An acidic protein surface poses a chemical problem: its carboxylates are well solvated, and a binder that covers them must replace the water it displaces. The site here, on the core-binding domain of the tyrosine recombinase XerC from Chromohalobacter salexigens, presented such groups along a helix and the adjoining loop. The binder was a nanobody.

Target: MHAAVERFLHSLSGHASPATLDAYRRDLTALARFLEASGIDDWAALDVAQVRRFMGAERTRGLAPRSLARRRAALSRFADHLV

Starting nanobody: QVQLVESGGGLVQAGDSLRLSCAASGRTFSDYSMGWFRQALGKEREFVAVIGSLVGSTYYTDSVKGRFTISRDNAKNTVYLQMNSLKPEDTAVYYCARRRRGTTGGYYDESGYAYWGQGTQVTVSS

Predicted starting complex, target first:
């Protein structure tokens, strides 16, 4: 997983449990796969519409409510970190 | 500018395997998605495979899925295409290509790729 994701997770070390960081890594990996499937391969090209589309797809796939909430939190914090 | 150099092509028999390599010049190889295209005599160049720059997602054209594997080694600035269970229909010149950064669109369209190698011939006899 790429330097931007690892820098973000590192910024949370000491504030979030290892289990939370592992879950966030999985969440951001899923986002990156979704972006690449859409032909987007640059974090600078990430925008709100793409995050919304990703979350909609995850909801349609039937991801449990707790998993959706965690994923939304991870994506929101990561997006704030990129700015 | 970046240069891409393919190698590993040759003449093989149906059922054989080959591994193609594509060496890239330049310092930012890991920032780019890399693809393989092929062109058979008398046909248009077609998409074969791509490997992404974010998490290394791979996508293949249907006719090679399960037989070909794209991979990359960012330390060596190299992308590979492992071709197993080769068929005469796989005979073509194989091109390595580097995807334009910030492109929004499908991996299958060659217009999204800015740099191309010279190609390496793969010939599969029955």
């Amino acid at each position: 997983m790429h330097a931007a994701v690892e820098r973000f997770l590192h910024s949370l070390s000491g504030h979030a449990s290892p289990a939370t960081l592992d879950a966030y890594r999985r969440d951001l990996t899923a986002l990156a796969r979704f972006l690449e499937a859409s032909g987007i391969d640059d974090w600078a090209a990430l925008d709100v519409a793409q995050v919304r589309r990703f979350m909609g797809a995850e909801r349609t796939r039937g991801l449990a409510p707790r998993s959706l909430a965690r994923r939304r939190a991870a994506l929101s914090r990561f997006a704030d970190h990129l700015v | 500018q970046v240069q891409l150099v393919e190698s590993g092509g040759g003449l093989v028999q149906a059922g054989d395997s080959l591994r193609l390599s594509c060496a890239a010049s330049g310092r930012t190889f890991s920032d780019y998605s890399m693809g393989w295209f092929r062109q058979a005599l008398g046909k248009e160049r077609e998409f074969v495979a791509v490997i992404g720059s974010l998490v290394g997602s791979t996508y293949y054209t249907d006719s090679v899925k399960g037989r070909f594997t794209i991979s990359r080694d960012n330390a060596k600035n190299t992308v590979y295409l492992q071709m197993n269970s080769l068929k005469p229909e796989d005979t073509a010149v194989y091109y390595c290509a580097r995807r334009r950064r910030g492109t929004t669109g499908g991996y299958y369209d060659e217009s999204g790729y800015a740099y191309w190698g010279q190609g390496t011939q793969v010939t599969v006899s029955s």

All structures and binding outcomes were computed, and none was measured. Numbering runs sequentially along each chain, without an antibody scheme.

At the start, the nanobody's CDR2 loop lay against the target helix bearing E36, while CDR3 reached target G39, D41 and D42. Every change was made in the nanobody, and each variant was compared with its parent, the best design up to that point.

## Variant 1: S33G/S53G

The predicted affinity of S33G/S53G came out ahead of the starting design's. Both serines, in CDR1 and CDR2, had hydrogen-bonded to target D41. G33 did so through its backbone, and binder G56 gained a backbone hydrogen bond to target E36. Removing the side chains may have let the loops settle closer, though neither change was tested alone. Both were carried forward.

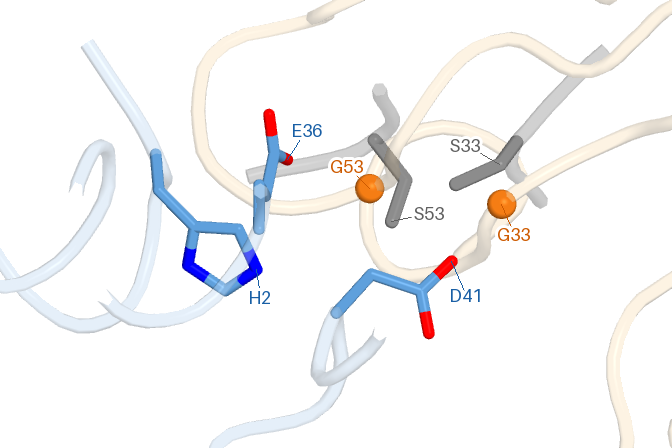
S33G/S53G near target H2, E36 and D41, with old side chains in gray, new ones in orange and target residues in blue. Dashes in these pictures mark polar contacts in a single prediction; the text counts only contacts that most of the models share.

## Variant 2: Y59F

Y59F had essentially no effect on predicted binding. This CDR2 tyrosine had hydrogen-bonded to the backbone of target E36 and A37, and phenylalanine rested against the same residues, suggesting that the hydroxyl was dispensable. The parent stayed.

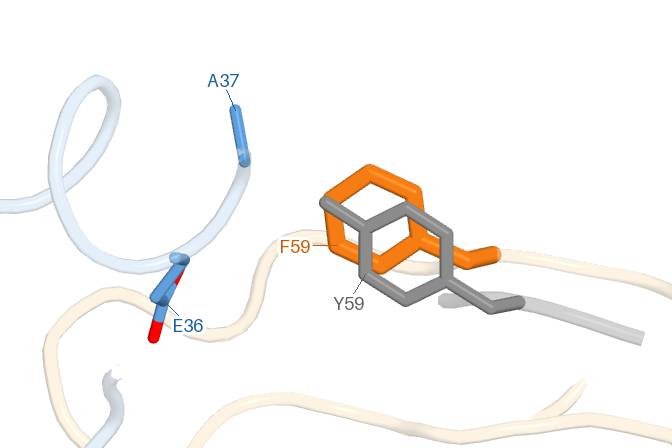
Y59F beside target E36 and A37.

## Variant 3: V55N/Y59K

The modelled grip of V55N/Y59K was far looser than the parent's, and no reliable complex emerged. Binder V55 had covered target T29, A32 and R33. Asparagine would put a polar amide on that helix face, while lysine removed the ring at 59. Either could have been responsible.

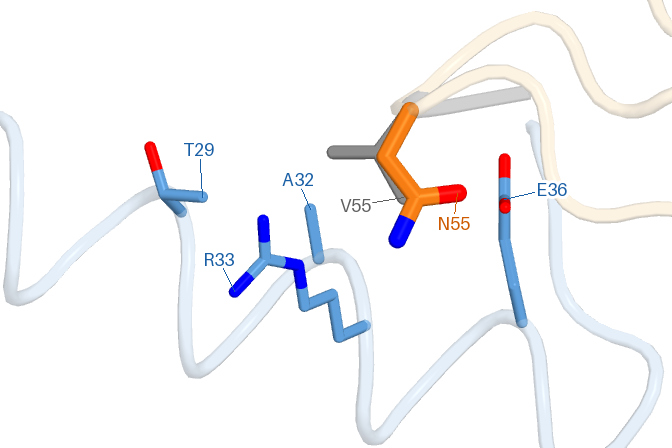
V55N overlaid on the parent's pose, near target T29, A32, R33 and E36.

## Variant 4: L54P

L54P came out far behind in predicted affinity, with no trustworthy placement. In CDR2, L54 had nestled among target A32, L35, E36, D41, D42 and W43, and its backbone had hydrogen-bonded to E36. Proline has less reach and no amide hydrogen, so it probably compromised both roles.

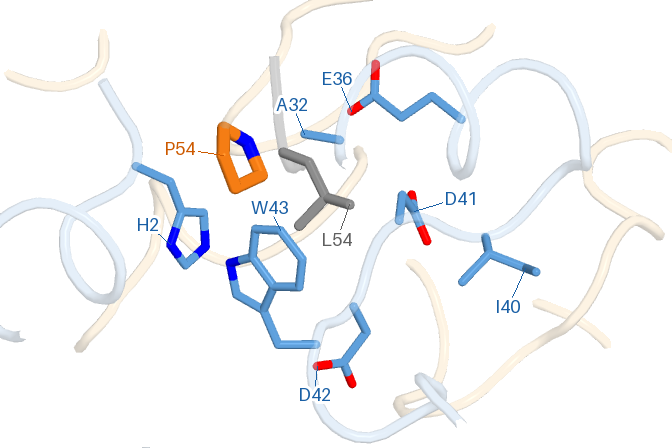
L54P overlaid on the parent's pose, among target H2, A32, E36, I40, D41, D42 and W43.

## Variant 5: G105A

G105A improved predicted binding. This CDR3 glycine had formed a backbone hydrogen bond with target G39, which alanine only grazed. Elsewhere, binder G53 gained a backbone hydrogen bond to target D41, and binder R99 packed against that aspartate. The benefit may thus have been indirect, through loop shape. This variant became the parent.

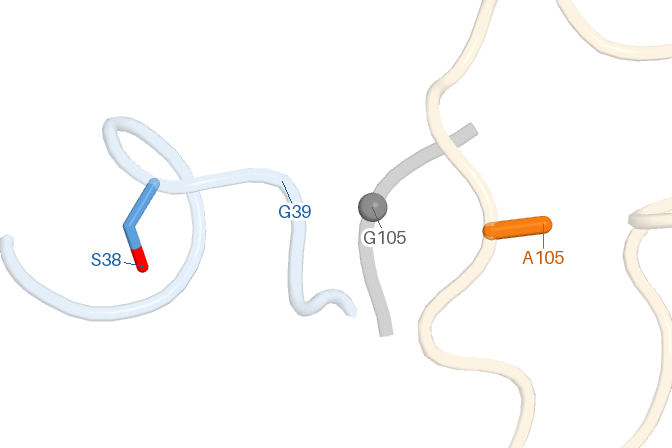
G105A beside target S38 and G39.

## Variant 6: G56H/Y107N

G56H/Y107N had a looser computed grip than the parent. In CDR2, histidine lost the backbone hydrogen bond that glycine had made to target E36. In CDR3, Y107 had bonded to the E36 backbone and lain over target G39 and D41, whereas the shorter asparagine merely brushed G39. Either loss could have mattered.

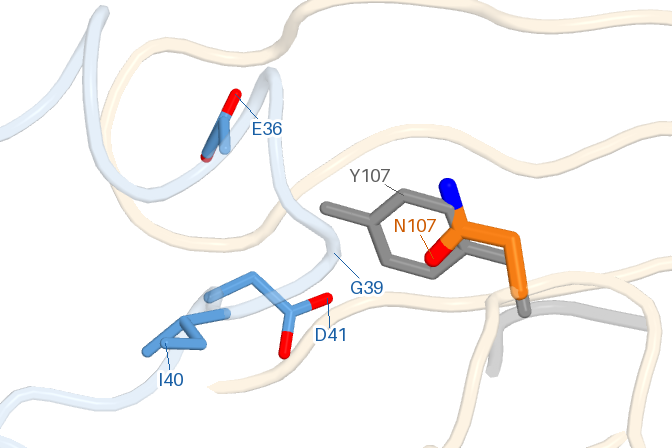
Y107N near target E36, G39, I40 and D41.

## Variant 7: G52Y/Y107D

The predicted affinity of G52Y/Y107D fell far behind, and its binding mode was uncertain. Binder G52 had sat at the edge of contact with target E36 and D41, perhaps leaving too little room for tyrosine. Aspartate at 107 also replaced a ring with negative charge near those carboxylates. The two effects could not be separated.

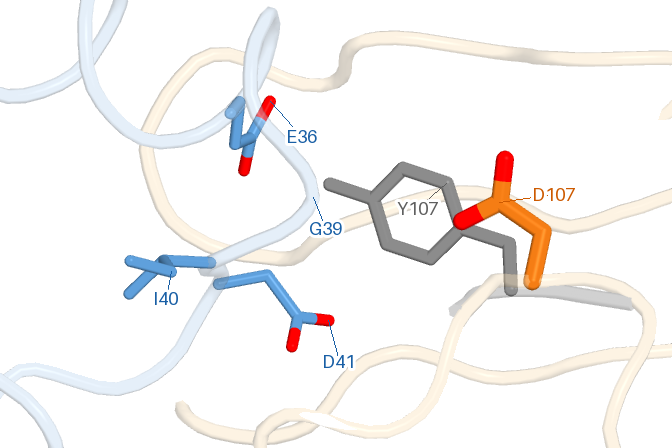
Y107D overlaid on the parent's pose, near target E36, G39, I40 and D41.

## Variant 8: D31F/L54P

D31F/L54P greatly weakened predicted binding and gave no dependable structure. In CDR1, D31 had only skimmed target H2, A3 and D41. Since L54P had been so damaging alone, little could be learned about phenylalanine at 31.

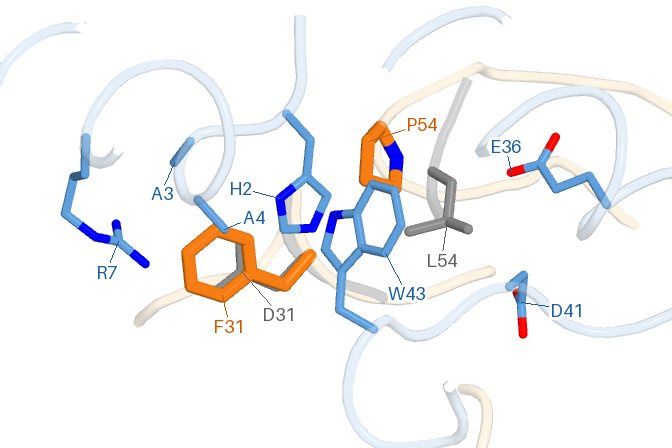
D31F/L54P overlaid on the parent's pose, near target H2, A3, A4, R7, E36, D41 and W43.

## Variant 9: G33A

The modelled grip of G33A was far looser. Alanine pressed against target D41 where glycine had made a backbone hydrogen bond, and binder G53 also lost its bond to D41. The methyl group probably crowded the aspartate without offering the polar partner that the original serine had.

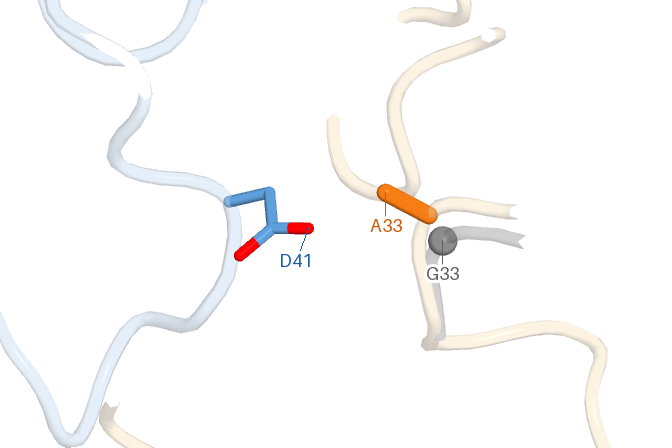
G33A beside target D41.

## Variant 10: L54K/R99T

L54K/R99T came out far behind in computed affinity and could not be placed with confidence. Lysine brought charge to the leucine's partly hydrophobic seat by target L35 and W43. Threonine removed the CDR3 arginine that had formed a salt bridge with target D41 and a hydrogen bond to the target G39 backbone. Either change might have sufficed.

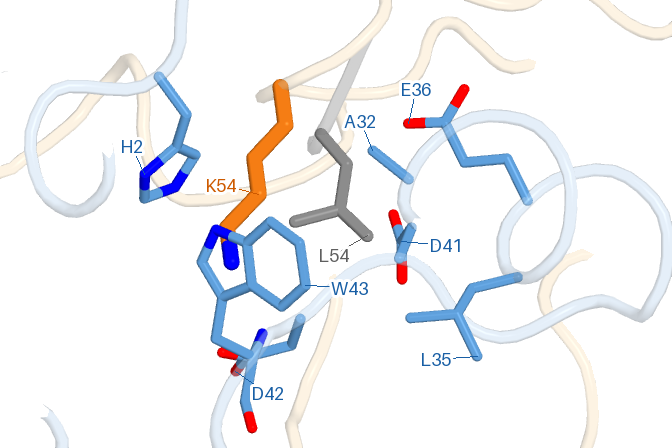
L54K overlaid on the parent's pose, among target H2, A32, L35, E36, D41, D42 and W43.

## Variant 11: R101M/G102L

R101M/G102L sharply weakened predicted binding, leaving no reliable pose. In CDR3, R101 had leaned on target A44, and the G102 backbone had hydrogen-bonded to target D42. Losing positive charge near an acidic loop and adding branched bulk were both plausible causes.

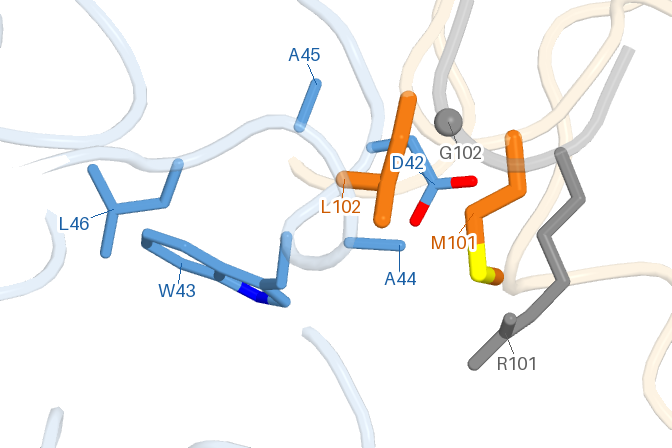
R101M/G102L overlaid on the parent's pose, near target D42, W43, A44, A45 and L46.

## Variant 12: G56H/G102M

The predicted grip of G56H/G102M was looser than the parent's. Both new residues kept their backbone hydrogen bonds, to target E36 and D42 respectively, and methionine added contact with target A44. However, binder R99 and Y107 no longer packed against target D41, hinting that the extra bulk disturbed the fit there.

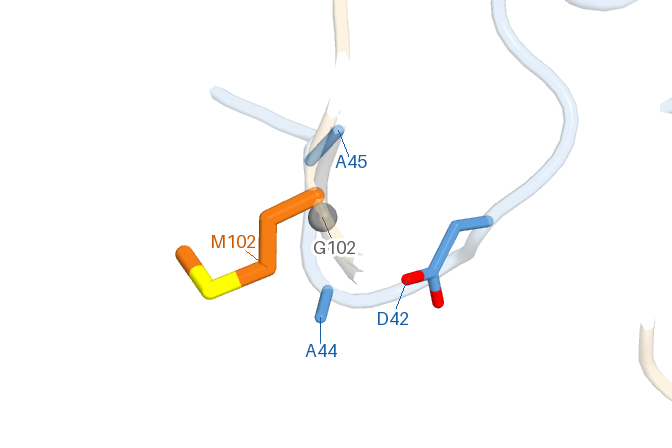
G102M near target D42, A44 and A45.

## Variant 13: D31M

D31M came out about even in predicted affinity. Methionine lay against target H2, which aspartate had scarcely reached, but this peripheral contact apparently added little. The parent stayed.

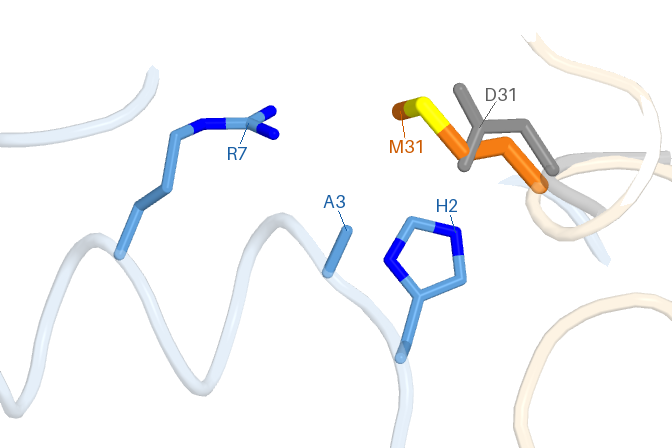
D31M near target H2, A3 and R7.

## Variant 14: G52A/Y59F

G52A/Y59F improved predicted binding. Alanine fitted against target E36 and D41, which glycine had hardly contacted, and F59 traded the tyrosine's hydrogen bond for packing against E36. The gain came despite lost backbone hydrogen bonds from binder G33 to D41 and binder G53 to E36. Y59F had been neutral in an earlier parent, suggesting that alanine filled a small gap, although G52A was never tested alone. Both changes were carried forward.

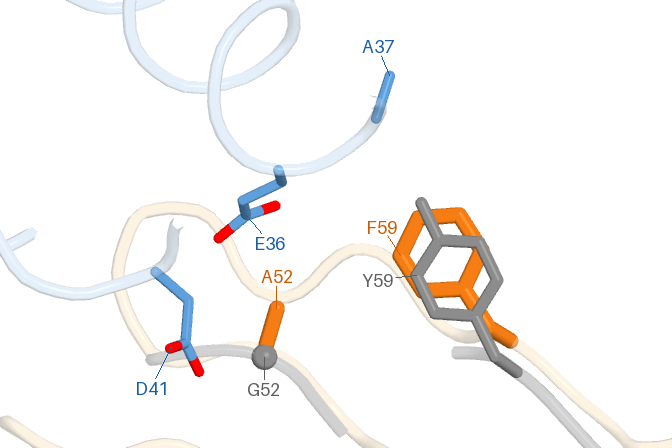
G52A/Y59F near target E36, A37 and D41.

## Variant 15: A52L/S57L

The computed grip of A52L/S57L was far looser. L52 touched the same target residues as alanine, while L57, also in CDR2, lost the serine's side-chain hydrogen bond to target E36. Binder F59 lost contact with E36, and binder Y107 lost its bond to that residue's backbone. Crowding or the missing hydroxyl may have outweighed the backbone bonds regained elsewhere.

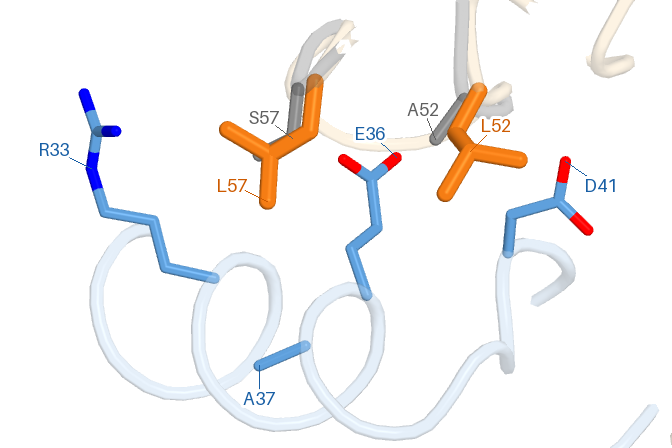
A52L/S57L near target R33, E36, A37 and D41.

## Variant 16: G53K

G53K came out far behind in predicted affinity. Lysine formed a salt bridge with target D42, but glycine's backbone hydrogen bond to target D41 disappeared. Binder L54 lost contact with target L35 and D42, and binder V55 with target A32. Even a complementary charge apparently could not pay for unseating CDR2.

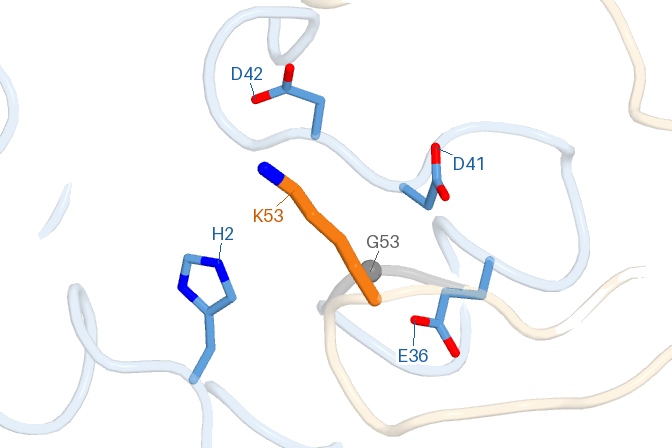
G53K near target H2, E36, D41 and D42.

## Variant 17: Y107I

Y107I greatly weakened predicted binding. Tyrosine had spanned target E36, G39 and D41 and hydrogen-bonded to the E36 backbone, while isoleucine only brushed G39. Hydrophobicity seemed no substitute for the ring's reach and its hydroxyl.

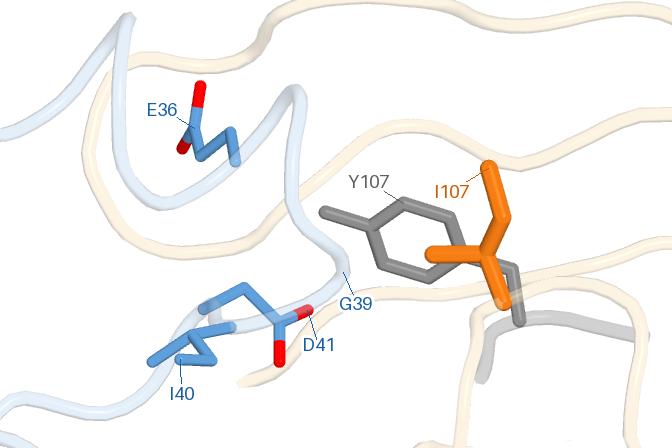
Y107I near target E36, G39, I40 and D41.

## What the target wants

The best design overall was variant 14, carrying S33G/G52A/S53G/Y59F/G105A. Its predicted binding was far better than that of the start, and its interface was modelled with confidence.

Final nanobody: QVQLVESGGGLVQAGDSLRLSCAASGRTFSDYGMGWFRQALGKEREFVAVIAGLVGSTFYTDSVKGRFTISRDNAKNTVYLQMNSLKPEDTAVYYCARRRRGTTAGYYDESGYAYWGQGTQVTVSS

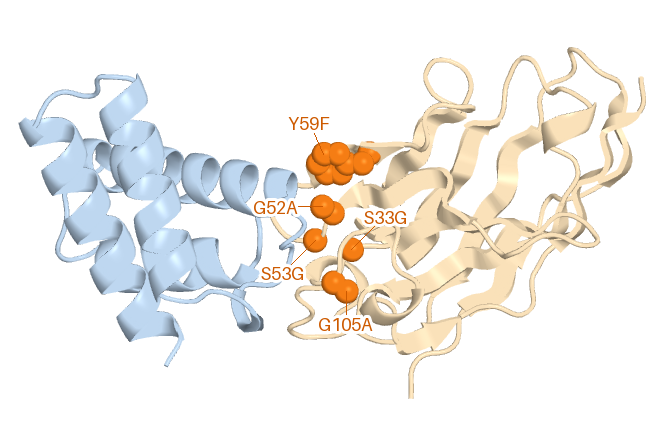
The final complex, with the target in pale blue, the binder in pale orange and side chains that differ from the start as orange spheres.

The predictions favored a compact CDR2 whose backbone, from binder positions 54 to 57, hydrogen-bonded to target E36. Leucine at 54 and valine at 55 supplied nonpolar packing, and serine at 57 a hydroxyl. Small residues suited the nearby binder positions: glycine at 33, 53 and 56, and alanine at 52. Position 59 accepted either phenylalanine or tyrosine.

In CDR3, the predictions favored tyrosine at 107 and alanine at 105. The best design also kept R99 paired with target D41, R101 against target A44 and G102 bonded to target D42, although these, like binder positions 52 and 55 to 57, were only changed in combination.

The clearest things to avoid, according to the predictions, were proline at 54, alanine at 33, lysine at 53 and isoleucine at 107. On this acidic site, close fit around target E36 and D41 appeared to matter more than added positive charge.